Designing a minibinder against a Bradyrhizobium Rap1a domain protein

This site posed a problem of mixed chemistry. A short strand, L54 to L56, lay near the nonpolar side chains of P51, I64, F92 and P93, with a polar helical face running from Q59 to D71 alongside. A partner had to cover the greasy surface while compensating any polar groups it took out of water. The target was the Rap1a immunity protein domain-containing protein from Bradyrhizobium sp. STM 3843. All structures and effects on binding described here were computed, not measured.

Target sequence: MSARTFLDNYDKYGVPMQDFYEKMLGANENGMSWANAAIEVEGGVKLYCMPDSLALAPQQNVQILRQYVTDHPEHAKRPFGLVLLSALRETFPCPAGKRP

Starting binder, 89 residues: QLSPEFREALRRLLRIALRALAAGRKARLRVVHRPPPDDDDGDRIVEFELPEDASPDSPDELEGFVIEKRTNKKTGEKKKRKVKIKDIL

Co-folded model of the target and the binder:
């Protein structure tokens, strides 16, 4: 499912289905956070840098995804999970001192 | 007593919310501030509500504010206060 299709379906349906889509993105972000942590443990450079004290509410992921697709419409046909990762990298860039 | 990293993340999320409002969409800022791992306090929900008459074009020049809502997850107690946008950005 592309990011465009995800957002079109999210906008098309009512609140119960929107809650399901929000939880789907939340689960994707949670999985990415574990992968990010594993990279850091192995000495790699994190893909994105959220503060340790911050957790996103599920609806924040939808807003992040939508803003990225608005800013980068040429990426809208990519899988929604890949686009969410790109959006998180733009929203939470890592400090310059962590570059390889 | 928010870390500089947390404040920067709030700024970025607030700007995304303001851009959504400028585009005519509904927007909220809703984040969870987690205490240190060894603290037994429950997580607190920090939610900011944008003023209905806020101008998203110049958030740094606003005399406006957002409403901060704190919910203690252990007790369910809720508190509200006004937070100036300047103090977030």
């Amino acid at each position: 499912m592309s990011a465009r299709t995800f957002l079109d379906n999210y906008d098309k349906y009512g609140v119960p289905m929107q809650d399901f889509y929000e939880k789907m993105l939340g689960a994707n972000e949670n999985g990415m956070s574990w992968a990010n942590a594993a990279i850091e443990v192995e000495g790699g450079v994190k893909l994105y840098c959220m503060p340790d004290s911050l957790a996103l509410a599920p609806q924040q992921n939808v807003q992040i995804l939508r803003q990225y697709v608005t800013d980068h419409p040429e990426h809208a046909k990519r899988p929604f999970g890949l686009v969410l990762l790109s959006a998180l990298r733009e929203t939470f860039p890592c400090p310059a001192g962590k570059r390889p | 007593q928010l870390s500089p990293e947390f404040r920067e993340a709030l700024r970025r999320l607030l700007r995304i919310a303001l851009r959504a409002l400028a585009a005519g969409r509904k927007a909220r800022l809703r984040v969870v501030h987690r205490p240190p791992p060894d603290d037994d306090d429950g997580d607190r929900i920090v939610e900011f509500e944008l003023p209905e008459d806020a101008s998203p074009d110049s958030p740094d020049e606003l005399e406006g504010f957002v409403i901060e809502k704190r919910t203690n997850k252990k007790t369910g107690e809720k508190k509200k206060r006004k937070v100036k946008i300047k103090d977030i950005l």

In the starting model, the binder's first helix laid F6, A9, R12, L13 and I16 against the target, and its R19 formed a salt bridge with target D71. Binder R30, V32 and R34, in and just beyond the first strand, made main-chain hydrogen bonds with target A57, A55 and S53, respectively.

The first mutant, R34K, was predicted to bind about as well as the starting design. In the loop after the first strand, lysine kept both the main-chain hydrogen bond and the packing that arginine had with target S53, suggesting that the guanidinium group was dispensable. The starting design remained the running best.

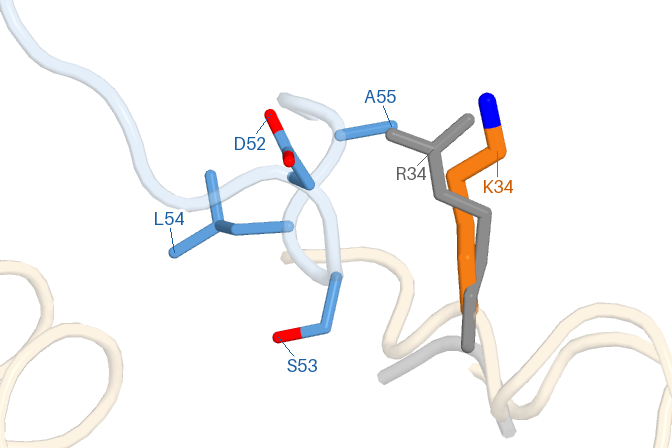
R34K near target D52, S53, L54 and A55, with the old side chain gray, the new one orange and target residues blue. Throughout, dashed lines are the polar contacts of just the one model drawn; the discussion ignores those that don't recur across predictions.

A9D, in the first helix, gave what was likely a far poorer binder than the running best. Alanine had nestled against target P51 and F92, and with aspartate the complex could no longer be modelled with confidence. Pressing a larger, charged group against two nonpolar rings probably cost both room and hydration. Alanine stayed.

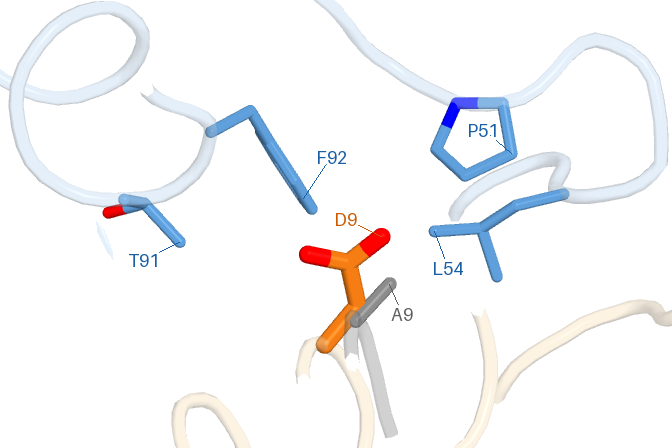
A9D with target P51, L54, T91 and F92.

Relative to the running best, F6R with A20Q, both in the first helix, weakened predicted binding. F6 had rested on target S53 and L54, whereas arginine only grazed P51, D52 and S53. A20 had hardly reached target Q67, while glutamine hydrogen-bonded to both R66 and Q67. The new polar contacts may not have repaid the lost aromatic packing, although neither replacement was tested alone. Both were dropped.

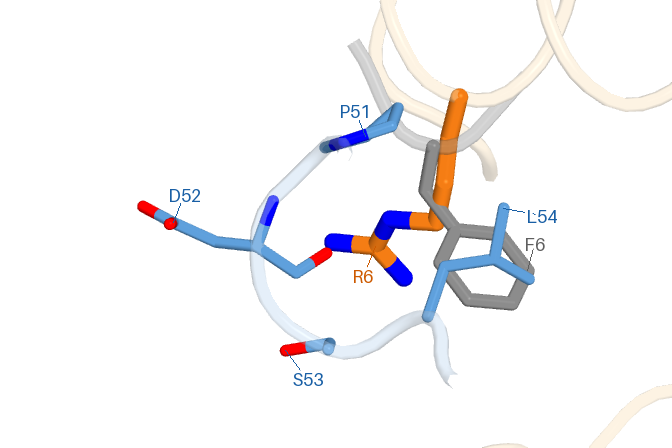
F6R with target P51, D52, S53 and L54.

Next came V46L, which improved predicted binding. Neither side chain, on the binder's second strand, made lasting contact with the target, and the only interface change was that binder E5 left target P51. The contacts did not explain the gain. This mutant became the running best.

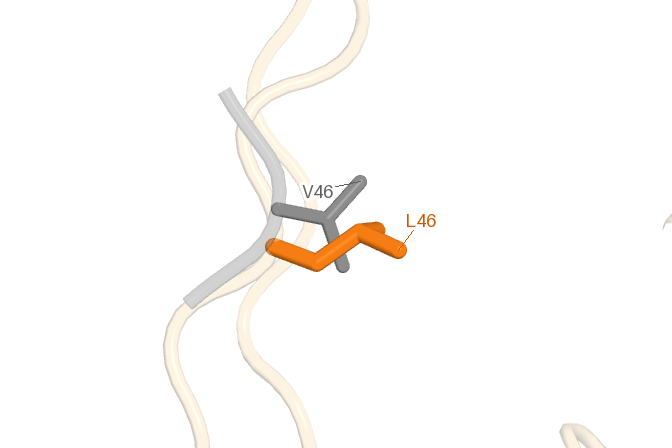
V46L, with no target residue near enough to be drawn.

With R12E, L13I and R34H together, the binder ended up much worse in the prediction. R12 had lain against target T91 and P93, but glutamate just brushed T91. L13 had contacted target L56, I64 and F92, and isoleucine lost I64. H34 kept the main-chain bond to target S53 and added packing on A55, while binder L29 settled against target Q60. A beta-branched residue may have fitted the nonpolar patch poorly, or glutamate may have been unwelcome near target E90, but the effects could not be separated. None was kept.

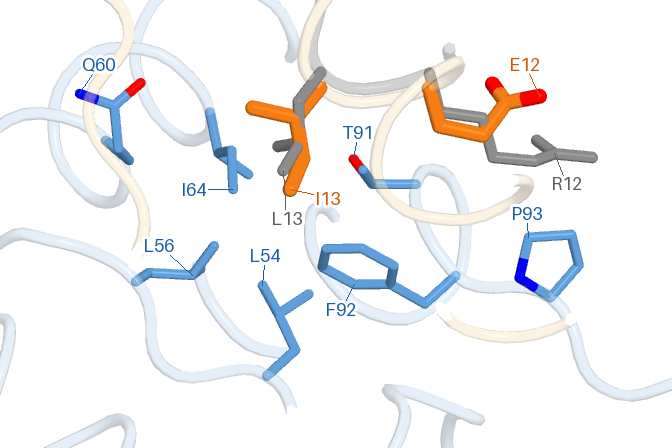
L13I and R12E with target L54, L56, Q60, I64, T91, F92 and P93.

The combination of R28S, V32S and S58N was likely a better binder than the running best. Loop residue 28 hydrogen-bonded to target Q60 and Q63 through its backbone, as serine just as it had as arginine. S32 preserved the strand pairing with target A55 but gave up valine's packing there, and loop residue 58 stayed clear of the interface. Main-chain bonds thus survived smaller side chains, though the source of the gain was unclear. All three were carried forward.

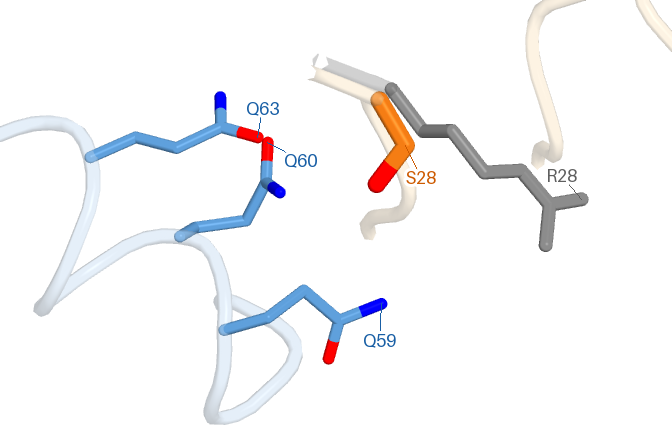
R28S with target Q59, Q60 and Q63.

Compared with this running best, L13F with S28K made predicted binding far worse. No reliable arrangement of the complex emerged, leaving no counterpart to leucine's contacts with target L56, I64 and F92 or to serine's backbone bonds. Since position 28 had already accommodated a long basic residue, a phenyl ring crowding the nonpolar patch was the likelier cause, though it was not isolated. The pair was discarded.

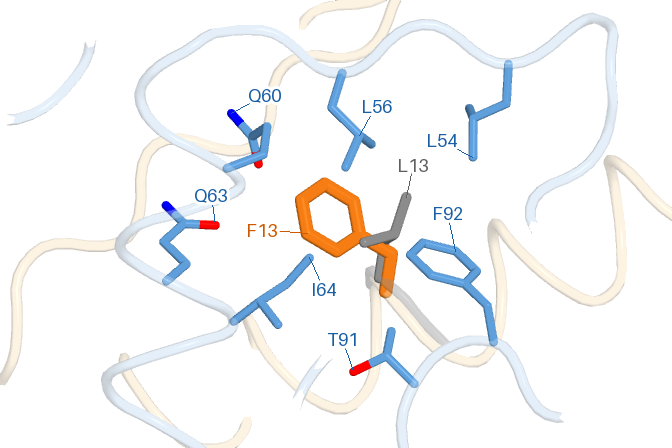
L13F with target L54, L56, Q60, Q63, I64, T91 and F92.

Another mutant combined Q1G, H33Y and K69E, which left predicted binding about where it was. The amino terminus and position 69, on the third strand, had no persistent target contacts before or after. On the first strand, tyrosine leaned against target S53, which histidine had scarcely met. The running best was unchanged.

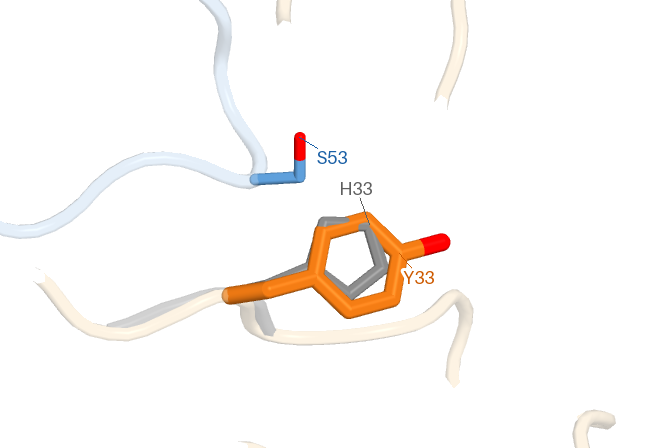
H33Y beside target S53.

As for L29G, the binder was expected to bind much more weakly. Leucine and glycine alike made only glancing contact with target Q60, yet binder S28 lost its backbone bond to Q60 and binder V31 lost its packing on target L54. Leucine probably braced the loop leading into the first strand, whereas glycine let it loosen. L29 was retained.

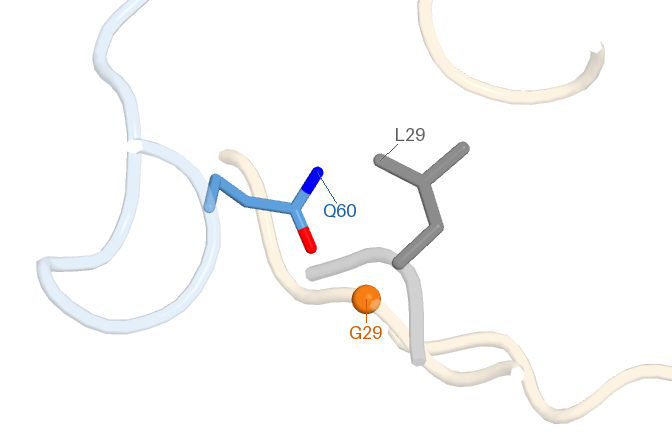
L29G beside target Q60.

H33Y by itself was likely on par with the running best. The larger ring again turned a marginal contact with target S53 into packing, but covering a small polar residue apparently earned little. Histidine stayed.

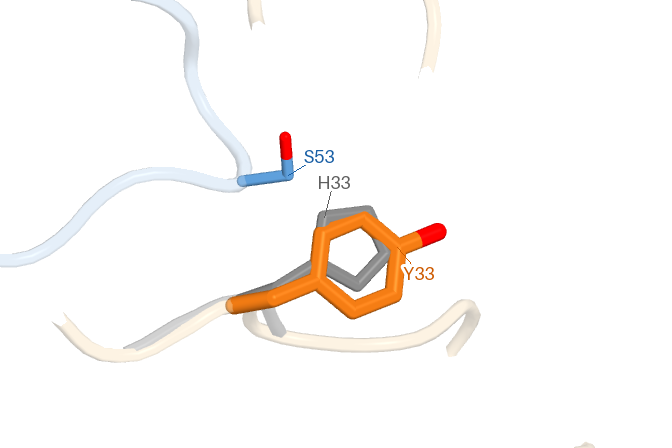
The single replacement H33Y beside target S53.

Relative to the running best, R12A gave an equivalent binder in the prediction. Arginine's packing against target T91 and P93 shrank to a light touch on T91, which suggested that this helix position supplied little net binding energy. The replacement was not adopted.

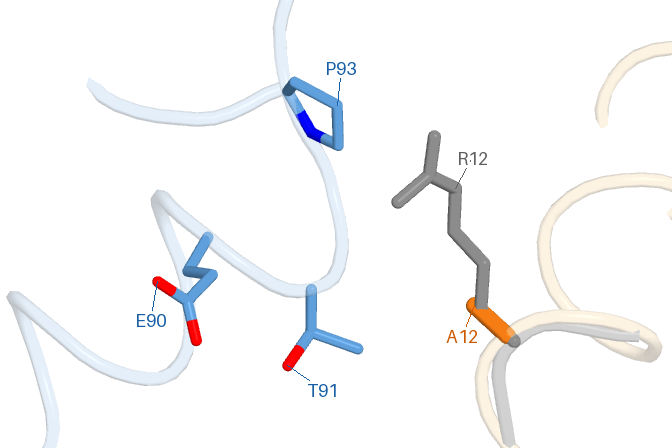
R12A with target E90, T91 and P93.

R12K was tried at the same position and also left predicted binding essentially unchanged. Lysine lost target P93 but lay against T91 and hydrogen-bonded to its backbone. Such a bond may merely have substituted for one to water. Arginine remained.

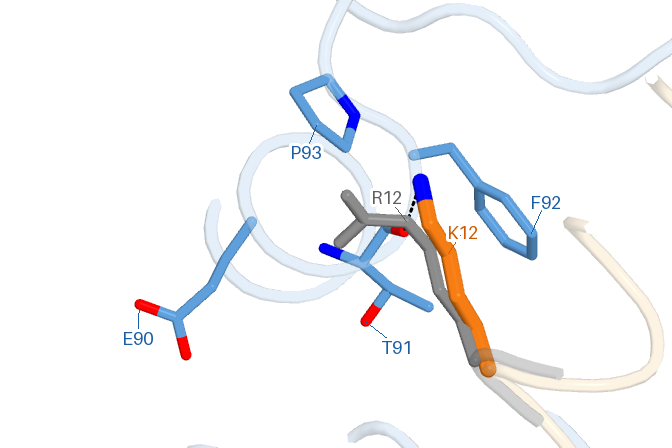
R12K with target E90, T91, F92 and P93.

With R19E, farther along the helix, the binder ended up with about the same predicted affinity. The salt bridge to target D71 gave way to two neighboring negative charges, but glutamate kept the packing on target Q67 and added a hydrogen bond to it. Either that bond compensated, or the ion pair had been worth little in water. The running best stood.

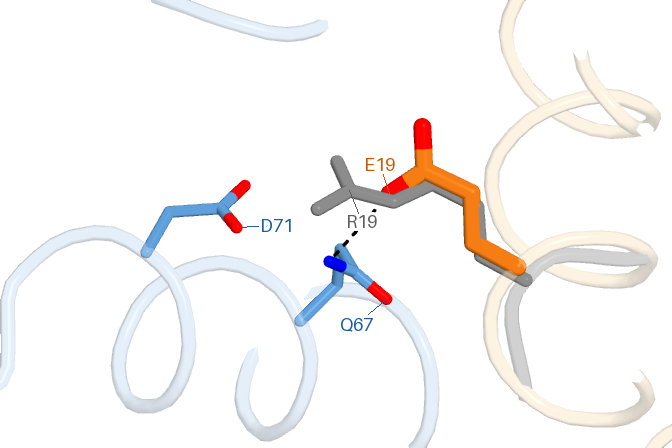
R19E with target Q67 and D71.

I16Q, R19Y and R34N together were likely poorer for binding than the running best. I16 had packed against target Q63 and Q67, whereas glutamine hydrogen-bonded to T91 instead. Y19 kept neither the Q67 contact nor the D71 salt bridge. N34 held the main-chain bond to target S53 but lost the packing there and a bond to the D52 backbone, and binder R12 came off target T91. Given the earlier tolerance at 19 and 34, losing isoleucine's nonpolar bulk was a plausible but unproven cause. All three were set aside.

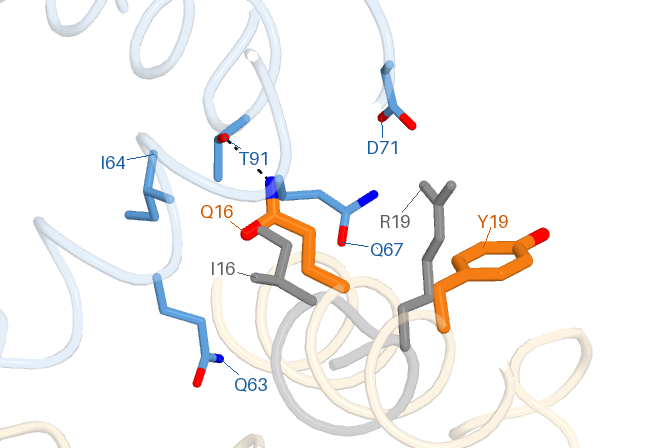
I16Q and R19Y with target Q63, I64, Q67, D71 and T91.

Against the running best, G42D with L62V strengthened predicted binding. Both lay in loops, with no sustained target contact in either form. Elsewhere, binder H33 gained a hydrogen bond to target S53, and binder R34 shifted its packing from S53 to A55. The effect was presumably indirect and could not be assigned to either replacement. This became the running best.

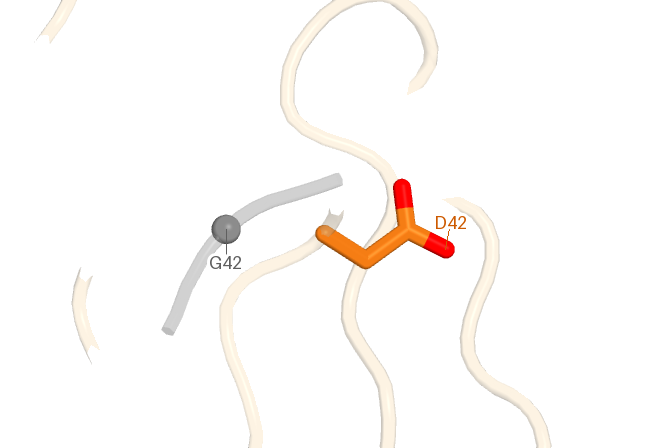
G42D, with the old binder superimposed on the new pose and no target residue near enough to be drawn.

Then came R12Y, which worsened predicted binding. Tyrosine kept arginine's contact with target T91 but not P93. Binder L13 also lost target L56 and F92, while binder I16 picked up I64. Since alanine and lysine had given up P93 harmlessly, the rigid ring may have done its damage by nudging the helix off the nonpolar patch. It was not kept.

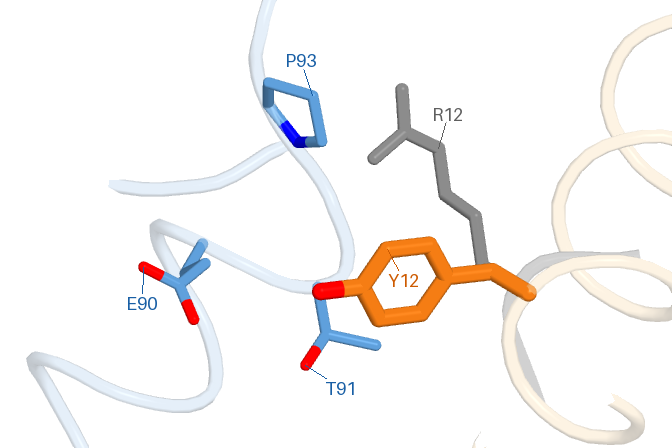
R12Y with target E90, T91 and P93.

The best design overall carried R28S, V32S, G42D, V46L, S58N and L62V. It had a confidently modelled interface and was predicted to bind far better than the starting design.

Final binder: QLSPEFREALRRLLRIALRALAAGRKASLRVSHRPPPDDDDDDRILEFELPEDASPDNPDEVEGFVIEKRTNKKTGEKKKRKVKIKDIL

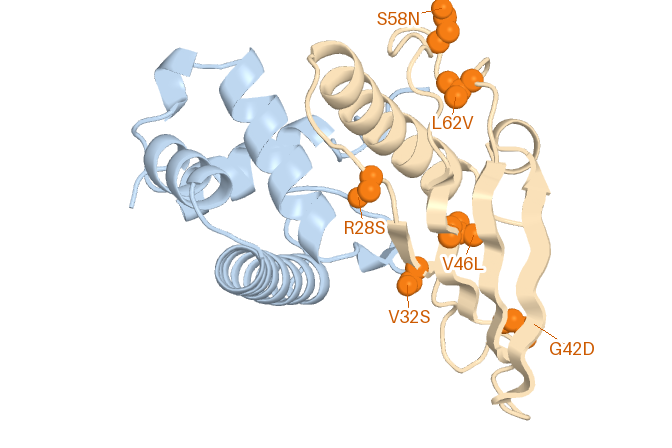
The final complex, with the target pale blue, the binder pale orange and side chains that differ from the start shown as orange spheres.

For this target, the predictions favored a closely fitted nonpolar helix face beside a paired strand. In the binder, that meant a small, uncharged residue at 9 against target P51 and F92. On the evidence of combined mutants, it also meant leucine at 13 against target L56, I64 and F92, an aromatic at 6 over S53 and L54, and an aliphatic at 16 against Q63 and Q67. Binder positions 28, 30, 32 and 34 supplied main-chain hydrogen bonds, apparently supported by L29, and 28, 32 and 34 accepted other side chains. Positions 12, 19 and 33 allowed some variation, but their new contacts brought no predicted benefit. The predictions argued against aspartate at 9, glycine at 29 and tyrosine at 12 and, less directly, against reshaping 13 or putting polar residues at 6 and 16.